Client: My target is the calponin-homology domain of human Rho guanine nucleotide exchange factor 7: MNSAEQTVTWLITLGVLESPKKTISDPEGFLQASLKDGVVLCRLLERLLPGTIEKVYPEPRSESECLSNIREFLRGCGASLRLELLFPPSQPPQHLVTTILLSASTFDANDLYQGQNFNKVLSSLVTLNKVTA

My starting antibody Fv is: VH: QVQLQQSGPRLVRPSQTLSLTCAISGDSISRRLLILSWIRQSPSRGLEWLGRTSLRSSWSNDYAVSVKSRITVNPDTSRNQFTLQLNSVTPEDTALYYCARLDVDTIAFDIWGQGTLVTVSS VL: QSALTQPASVSGSPGQSITISCTGTSSEFGDGGFVSWYQQHPDKAPKVLLYEVSKRPSGVSSRFSGSKSGNTASLTISGLQAEDQADYHCSSFVFDNFAVFGGGTKLTVL

The two are predicted to dock like this:
Amino acid sequence: MNSAEQTVTWLITLGVLESPKKTISDPEGFLQASLKDGVVLCRLLERLLPGTIEKVYPEPRSESECLSNIREFLRGCGASLRLELLFPPSQPPQHLVTTILLSASTFDANDLYQGQNFNKVLSSLVTLNKVTA
Amino acid sequence: QVQLQQSGPRLVRPSQTLSLTCAISGDSISRRLLILSWIRQSPSRGLEWLGRTSLRSSWSNDYAVSVKSRITVNPDTSRNQFTLQLNSVTPEDTALYYCARLDVDTIAFDIWGQGTLVTVSS
Amino acid sequence: QSALTQPASVSGSPGQSITISCTGTSSEFGDGGFVSWYQQHPDKAPKVLLYEVSKRPSGVSSRFSGSKSGNTASLTISGLQAEDQADYHCSSFVFDNFAVFGGGTKLTVL
């Protein structure tokens, strides 16, 4: 199973992404389309780190609302890193801090929304899946 | 829109416990990025950070070395409040006490309570 | 515990520029220390003026500016106005430490 298939399976298992009704022939394309509005990413972060997401457009109607959601995910990742750094870790925060830093620093909103560098988005999610397993 | 409202007694006798409450409106104390502190102000010491409470996977507290042996800061999630207890007070604990939010996006105290002047004397 | 060093008082005339210094040790400022400045009018809580050395929150006048060189941060108020008369506090926050405040500076507008 390739990285995109594994990521789709992971997100469905977490309950943040709805199961497709039919077999996915292009897992990467499906993932980009499913994540493009930022709603699934915000659900993911809220599931992993409850209370980090402040504002989400649950049914975004514009490019700016989609980008706002993706940026809220990235903001939440960065704020979680700052929170870990403010309170010196007891157990095992270096993995979480490193993962959040990598996730937040490897893509911007247009890497996802415009699809300019979706490999950065996928790489970030693969890493996040590994450290939360 | 977020506001911090303080309450508690203004006069405390030496050796007793100073107890103050800070109520939060417009936000939830259980929000992971909400870091809540107590800060006091006196003419001799200026502003002095005392301690904080915050939620990550569980509640955690951090205290200034100067008061660490005497201080407790507790969240109260059911009332959306947090408290300061400072044990064994002396007249040197006489100060204007503030609760404040540390904003993790700016690393600055962006929202403050109104302040409570606490006098420690017999 | 340490406090950052500020002048006790500073004064200026309307329209002038004034600068308030804030000096600490290397441990108080640290490599990635976050410097913030607060304005406090009599009988009021402090209000954040600057964060991250020089950044202004929404609603803070561009007359307030900040800088840092070595272990000294500076708040500059240009075009001094009567309502600028207040106490000014600096603070430094190092991620592996808690917040440290300066002693405060009383600004008098003459």
């Amino acid at each position: 199973m390739n990285s995109a298939e594994q990521t789709v399976t992971w997100l469905i298992t977490l309950g943040v992404l709805e199961s497709p009704k039919k077999t996915i022939s292009d897992p990467e394309g499906f993932l980009q389309a499913s994540l493009k509005d930022g709603v699934v990413l915000c659900r993911l972060l809220e599931r992993l780190l409850p209370g980090t997401i402040e504002k989400v457009y649950p049914e975004p109607r514009s490019e700016s609302e989609c980008l706002s959601n993706i940026r809220e995910f990235l903001r939440g990742c960065g704020a979680s890193l700052r929170l870990e750094l403010l309170f010196p870790p007891s157990q095992p925060p270096q993995h979480l801090v490193t993962t959040i830093l990598l996730s937040a620093s490897t893509f911007d909103a247009n890497d996802l929304y415009q699809g300019q560098n979706f490999n950065k988005v996928l790489s970030s999610l693969v890493t996040l899946n590994k450290v939360t397993a | 829109q977020v506001q911090l409202q303080q309450s508690g007694p203004r006069l405390v006798r030496p050796s007793q416990t100073l107890s103050l409450t800070c109520a939060i409106s417009g936000d939830s104390i259980s929000r992971r990025l909400l870091i809540l502190s107590w800060i006091r102000q006196s003419p001799s010491r200026g502003l002095e950070w005392l301690g904080r409470t915050s939620l990550r996977s569980s509640w955690s507290n951090d205290y200034a070395v100067s008061v660490k042996s005497r201080i407790t800061v507790n969240p109260d999630t059911s009332r959306n409040q947090f408290t300061l207890q400072l044990n064994s007070v002396t007249p040197e604990d006489t100060a204007l006490y503030y609760c404040a939010r540390l904003d993790v996006d700016t690393i600055a105290f962006d929202i403050w309570g109104q302040g409570t002047l606490v006098t420690v004397s017999s | 515990q340490s406090a950052l060093t500020q002048p006790a008082s500073v004064s200026g005339s309307p329209g002038q520029s004034i600068t308030i210094s804030c000096t600490g040790t290397s441990s108080e400022f640290g490599d990635g220390g976050f410097v913030s400045w607060y304005q406090q009018h009599p009988d009021k809580a402090p209000k954040v003026l600057l964060y991250e050395v020089s950044k202004r929150p929404s609603g803070v006048s561009s007359r307030f500016s900040g800088s840092k060189s070595g272990n000294t941060a500076s708040l500059t108020i240009s075009g001094l106005q009567a309502e600028d008369q207040a106490d000014y506090h600096c603070s430094s926050f190092v991620f592996d430490n808690f917040a440290v405040f300066g002693g405060g500076t009383k600004l008098t507008v003459l």

How does it sit?

Consultant: Every structure and binding effect here is a model's prediction, untested by experiment. Numbering is sequential along each chain; binder residues carry VH or VL, and the rest are the target's.

VH Ile35, VH Arg52, VH Ile107, VL Phe93 and VL Phe95 cover a hydrophobic target patch of Leu83, Leu85, Leu86 and Phe87. CDR-H1 follows the target loop around Gly51, where VH Arg31 forms a salt bridge with Glu54. In CDR-H3, VH Asp105 pairs with target Arg75 and Arg82.

Client: What does VH R31K + VH D105E + VH I107V do?

Consultant: It ranks about the same, so the start remains the incumbent, the design to beat. Each substitution preserves charge or hydrophobic character, but the pose is too uncertain to show which contacts survive.

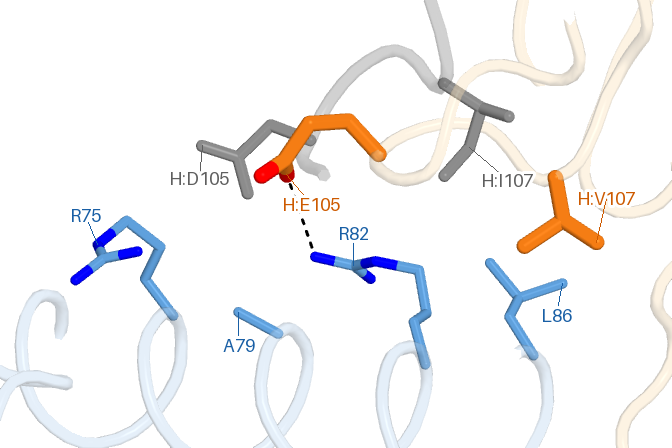
VH D105E + VH I107V near target Arg75, Arg82 and Leu86, with old side chains gray, new ones orange and target residues blue. The close-ups each come from a single predicted structure, whose polar contacts are dashed; the text counts only contacts that most of the models share.

Client: And VH S54Y + VH I107V + VL F34Y?

Consultant: This variant is predicted to bind better and becomes the incumbent. VH Tyr54 reaches target Phe87 and VL Tyr34 reaches Leu86, where their predecessors make no steady contact. VH Val107 still meets Arg82 and Leu86. Wider coverage of the hydrophobic patch probably helps, though no substitution is isolated.

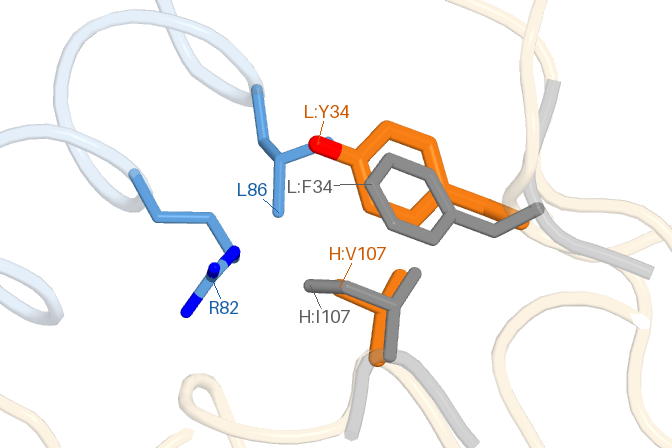
VH I107V + VL F34Y beside target Arg82 and Leu86.

Client: What about VH R31N + VH Y54M + VL D96L?

Consultant: It ranks far worse, with no reliable pose. Removing the charge that pairs with target Glu54 and the ring that meets Phe87 may both cost something. VL Asp96 has no steady contact to lose.

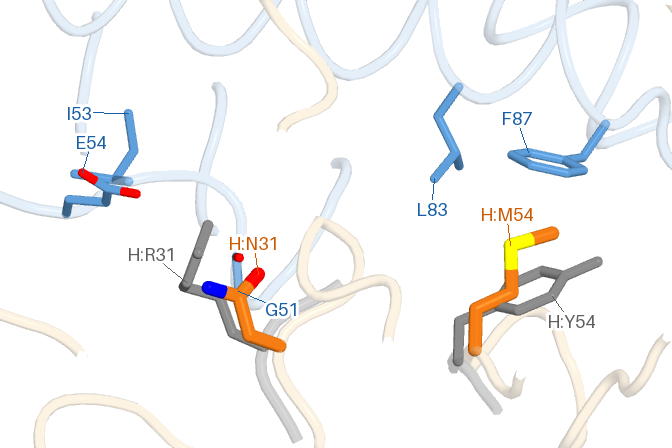
VH R31N + VH Y54M with target Glu54 and Phe87.

Client: VH S60V + VL F93L + VL N97S?

Consultant: The ranking is essentially unchanged, and the incumbent stays. VL Phe93 touches target Leu86 and Phe87, whereas leucine keeps only Leu86. New packing by VL Tyr34 and VL Phe95 may compensate. The other substituted positions have no steady contact either way.

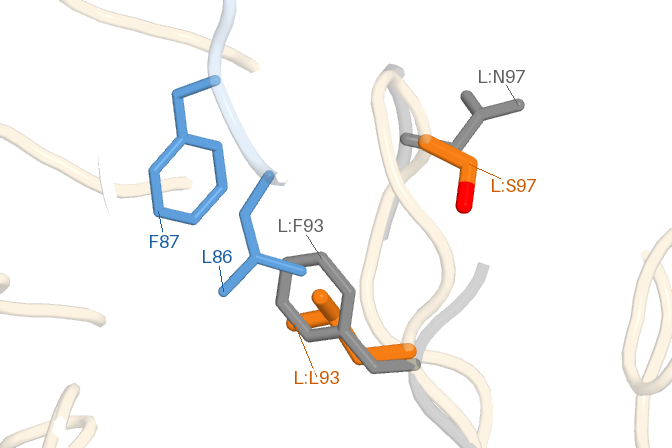
VL F93L + VL N97S with target Leu86 and Phe87.

Client: How does VH V107A + VL G32N fare?

Consultant: It is predicted to bind far worse. The pose is uncertain, but alanine may be too short to replace VH Val107 against target Arg82 and Leu86. VL Gly32 lacks steady contact, though replacing glycine can strain a loop.

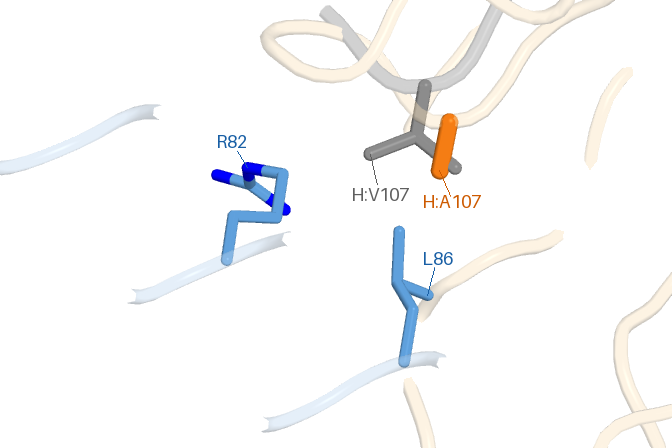
VH V107A with target Arg82 and Leu86.

Client: And VH R31S + VH R52T?

Consultant: That ranks worse. VH Ser31 hydrogen-bonds to the backbone of target Gly51 but gives up the Glu54 salt bridge, and VH Thr52 loses arginine's contact with Phe87. VH Asp105 also parts from Arg75, so the cost may be spread out.

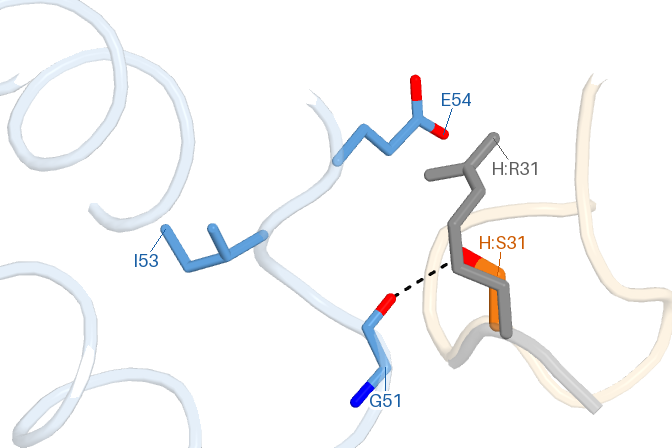
VH R31S with target Gly51, Ile53 and Glu54.

Client: VH S57D + VL Y34W + VL D96W?

Consultant: Predicted binding is far worse, and the new contacts are unclear. In the incumbent, VH Ser57 hydrogen-bonds to target Gln94 and VL Tyr34 rests on Leu86. The added charge or the bulky tryptophans could disturb that arrangement.

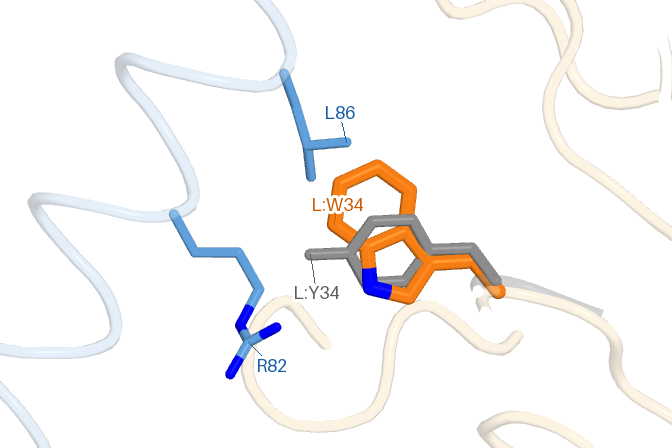
VL Y34W with target Arg82 and Leu86.

Client: What of VH Y54G + VL G32N + VL Y34F?

Consultant: It ranks far worse and cannot be placed confidently. It removes the tyrosines that meet target Phe87 and Leu86, which suggests they contribute, although adding and removing glycines could also alter the loops.

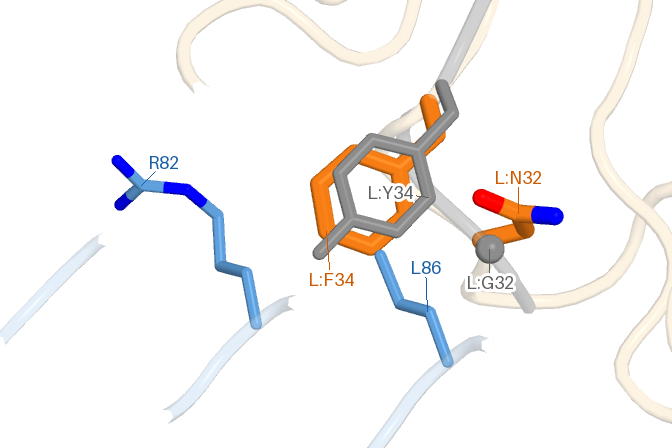
VL Y34F + VL G32N with target Arg82 and Leu86.

Client: VH R31T + VH Y54L + VH R101K?

Consultant: This is predicted to bind worse. VH Leu54 keeps target Phe87 and adds Leu83, while VH position 101 stays without steady contact. VH Thr31 only grazes the target, so the lost Glu54 salt bridge is a plausible cause, alongside rearranged contacts at VH Arg32.

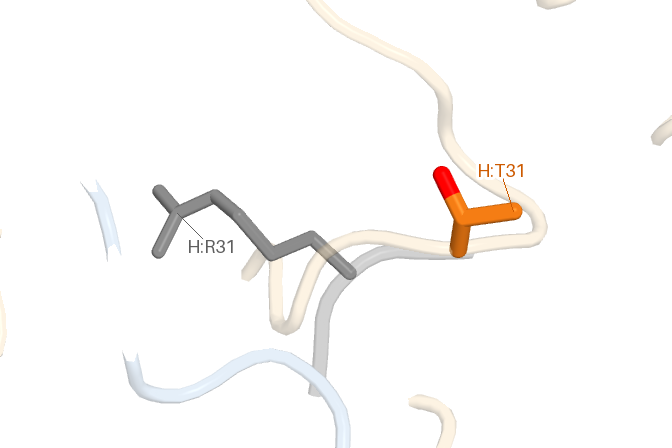
VH R31T, with the old binder laid onto the new pose.

Client: How about VH L33Q + VH V104I + VL F95L?

Consultant: It ranks worse. VH Gln33 gains hydrogen bonds to target Arg75 and the Thr52 backbone but loses leucine's contact with Leu83, suggesting that polar bonds do not repay hydrophobic packing here. VH Ile104 keeps valine's contacts, and VL Leu95 loses a faint touch on Leu85.

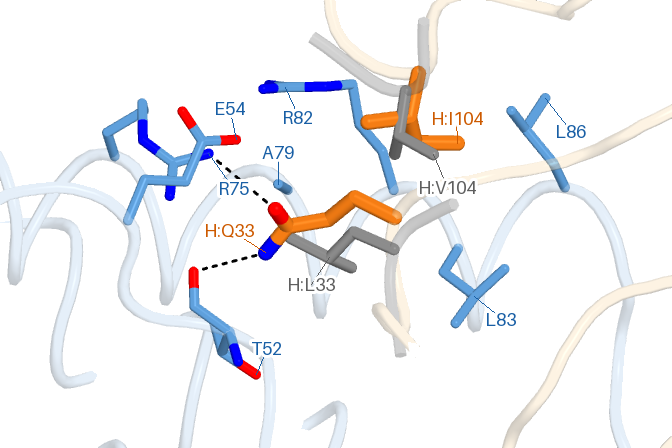
VH L33Q + VH V104I with target Thr52, Arg75, Ala79, Arg82 and Leu83.

Client: VH Y54E + VL F95D + VL F98Q?

Consultant: Binding is expected to be worse. VH Glu54 merely brushes target Phe87, where tyrosine lies against it, and neither new VL residue makes steady contact. Carboxylates probably suit this hydrophobic patch poorly.

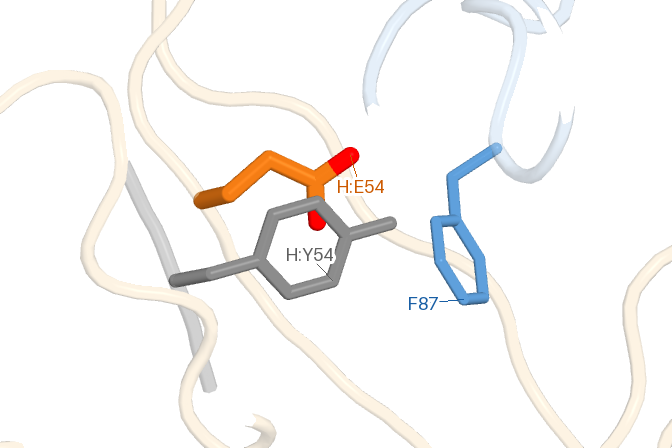
VH Y54E with target Phe87.

Client: And VH R32T + VH I35H?

Consultant: That ranks far worse, without a dependable pose. In the incumbent, VH Arg32 lies along target Leu49, Gly51 and Leu83 and pairs with Glu84, while VH Ile35 covers Leu83 and Phe87. Threonine lacks that reach and charge, and histidine is more polar than isoleucine; either could matter.

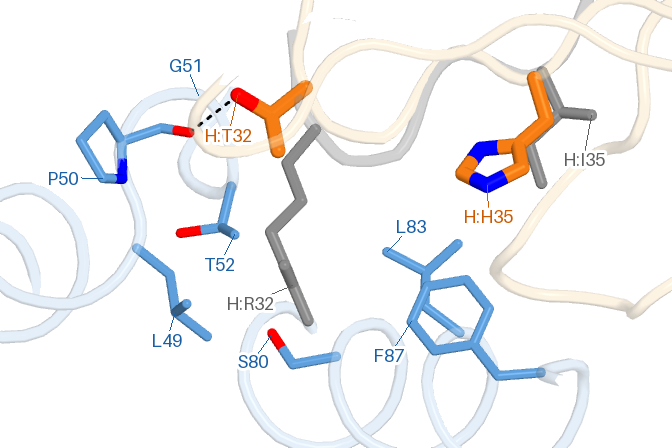
VH R32T + VH I35H with target Leu49, Gly51, Leu83 and Phe87.

Client: VH I35L + VH D105E + VH V107G?

Consultant: It is predicted to bind far worse, and its placement is unresolved. The first two substitutions are conservative, whereas glycine removes the side chain facing target Arg82 and Leu86. That echoes the variant containing VH V107A, though neither isolates the position.

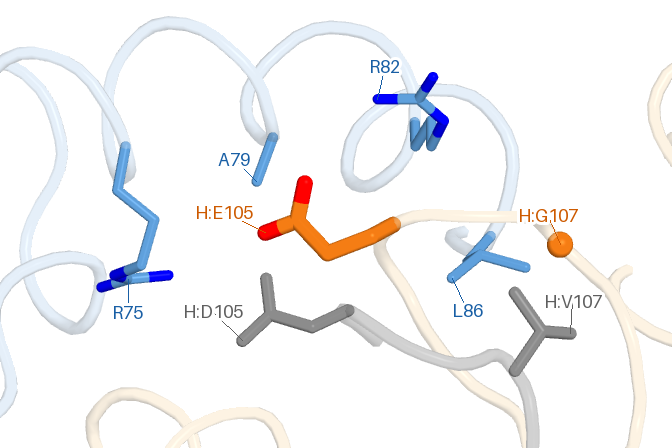
VH D105E + VH V107G with target Arg75, Arg82 and Leu86.

Client: What about VH L33N + VL Y34F + VL V35I?

Consultant: It ranks far worse, with no trustworthy pose. Polar asparagine may be a poor replacement for VH Leu33 against target Thr52, Ala79 and Leu83. VL Tyr34, which meets Leu86, also loses its hydroxyl.

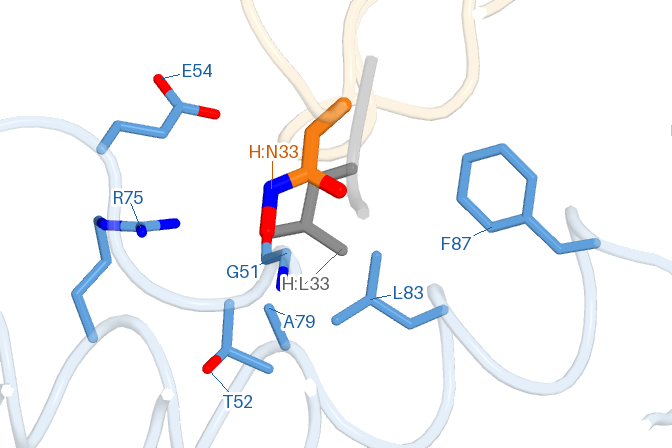
VH L33N with target Thr52, Ala79 and Leu83.

Client: VH I35M + VH D103R + VH D105E?

Consultant: This ranks better and becomes the incumbent. VH Asp103 has no steady contact, but arginine there forms a salt bridge with target Glu54, plausibly outweighing its closeness to positive Arg75. VH Glu105 keeps the Arg75 salt bridge and adds a backbone hydrogen bond to Arg82. VH Met35 retains Phe87 but not Leu83, and VH Tyr54 eases away from Phe87.

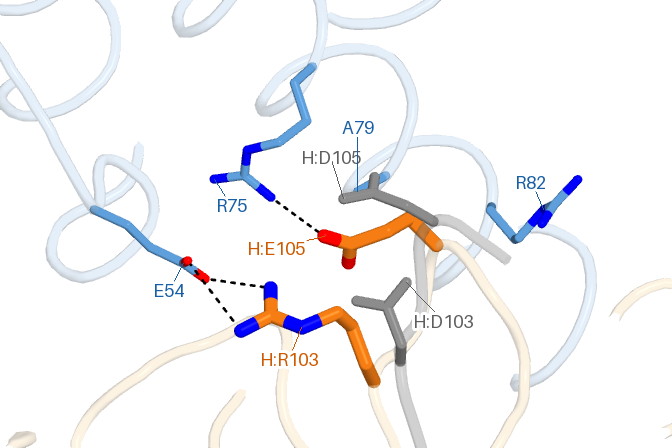
VH D105E + VH D103R with target Glu54, Arg75 and Arg82.

Client: And VH Y54W + VH R103W?

Consultant: Predicted binding is far worse. VH Trp54 settles against target Leu83 and Phe87, which tyrosine now only skims. VH Trp103 still touches Glu54 but cannot form the salt bridge, a loss that may outweigh the added packing.

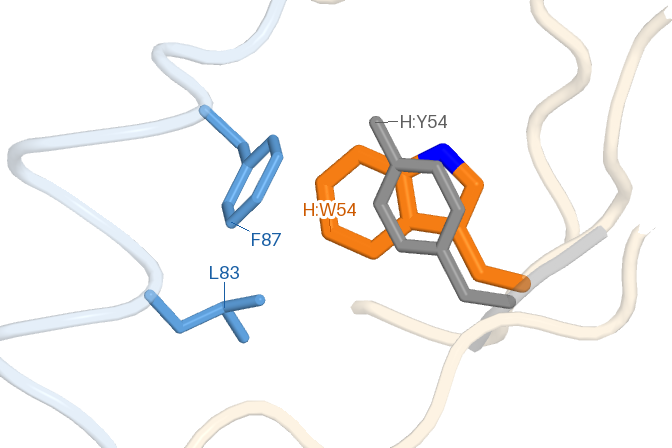
VH Y54W with target Leu83 and Phe87.

Client: VH R103D + VH E105Q?

Consultant: It ranks far worse. No clear pose emerges, but the substitutions reverse the charge facing target Glu54 and neutralize the one facing Arg75, so lost salt bridges are a likely explanation.

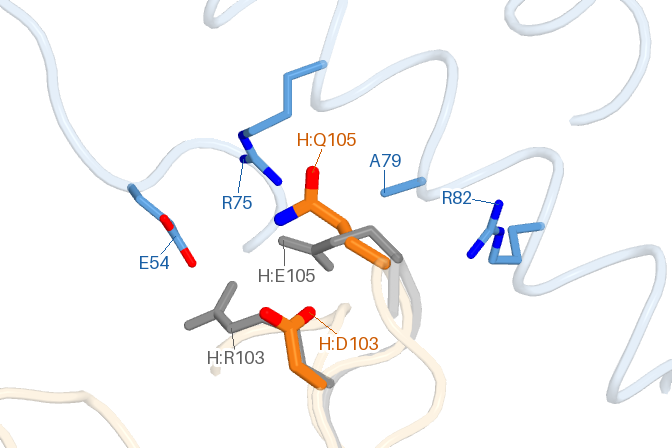
VH E105Q + VH R103D with target Glu54, Arg75 and Arg82.

Client: How does VH S30Q + VH R52L + VL N97Y fare?

Consultant: It ranks about level, so the incumbent stays. VH Gln30 grazes target Gly51 as serine does. VH Leu52 loses the Phe87 contact and VL Tyr97 loses marginal contacts nearby, but VL Phe98 now meets Phe87, perhaps compensating.

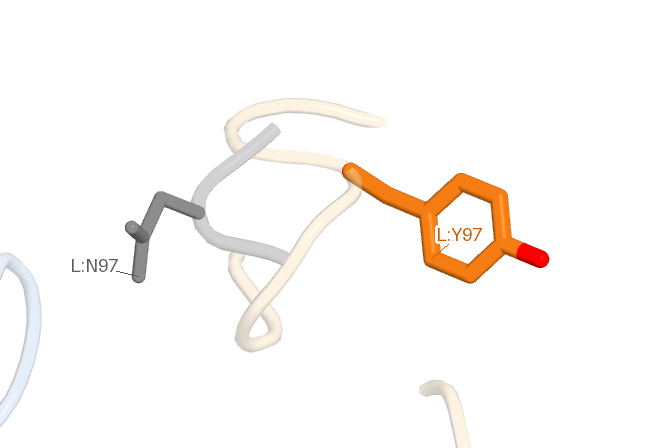
VL N97Y, with the old binder laid onto the new pose.

Client: And VH L102F + VL S54N?

Consultant: This variant is predicted to bind better and becomes the incumbent. VH Leu102 hardly reaches target Phe87, whereas the larger phenylalanine rests against it. VL position 54 has no steady contact before or after, so aromatic packing is the likelier explanation, though it is not isolated.

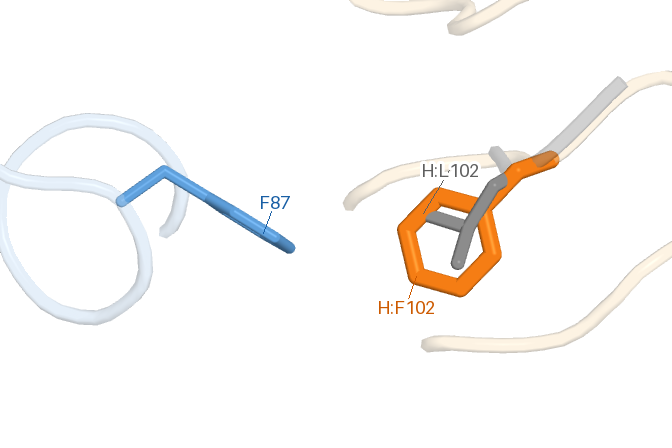
VH L102F with target Phe87.

Client: Which design is best overall?

Consultant: That one, carrying VH I35M + VH S54Y + VH L102F + VH D103R + VH D105E + VH I107V + VL F34Y + VL S54N. It ranks far better than the start, with moderate confidence in its predicted interface.

Its sequence is: VH: QVQLQQSGPRLVRPSQTLSLTCAISGDSISRRLLMLSWIRQSPSRGLEWLGRTYLRSSWSNDYAVSVKSRITVNPDTSRNQFTLQLNSVTPEDTALYYCARFRVETVAFDIWGQGTLVTVSS VL: QSALTQPASVSGSPGQSITISCTGTSSEFGDGGYVSWYQQHPDKAPKVLLYEVNKRPSGVSSRFSGSKSGNTASLTISGLQAEDQADYHCSSFVFDNFAVFGGGTKLTVL

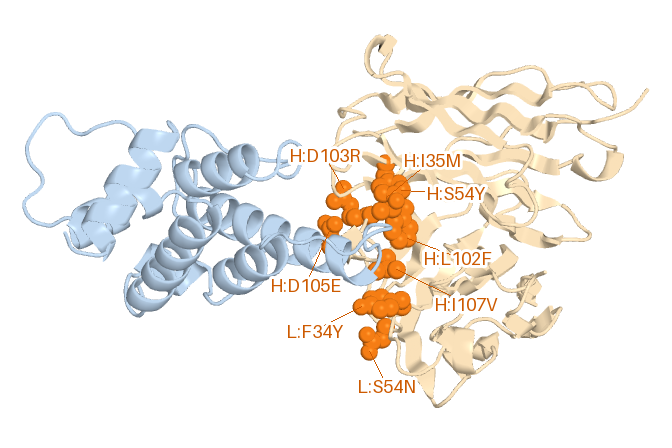
The final complex, with the target pale blue, the binder pale orange and side chains that differ from the start as orange spheres.

Client: So what does this target want from a binder?

Consultant: The predictions favor hydrophobic and aromatic cover over target Leu83, Leu86 and Phe87, supplied by VH Leu33, VH Met35, VH Phe102, VH Val104, VL Tyr34 and VL Phe93. Around it they favor complementary charges: VH Arg103 for target Glu54, VH Glu105 for Arg75, VL Glu52 for Arg82 and VH Arg56 for Glu84. Long, basic side chains at VH positions 31 and 32 appear to suit the Gly51 loop.

They disfavor shrinking VH Val107, making VH Leu33 polar, putting an acid at VH position 54, and replacing VL Tyr34 or VH Arg103. Because every variant combines substitutions, these preferences remain inferences.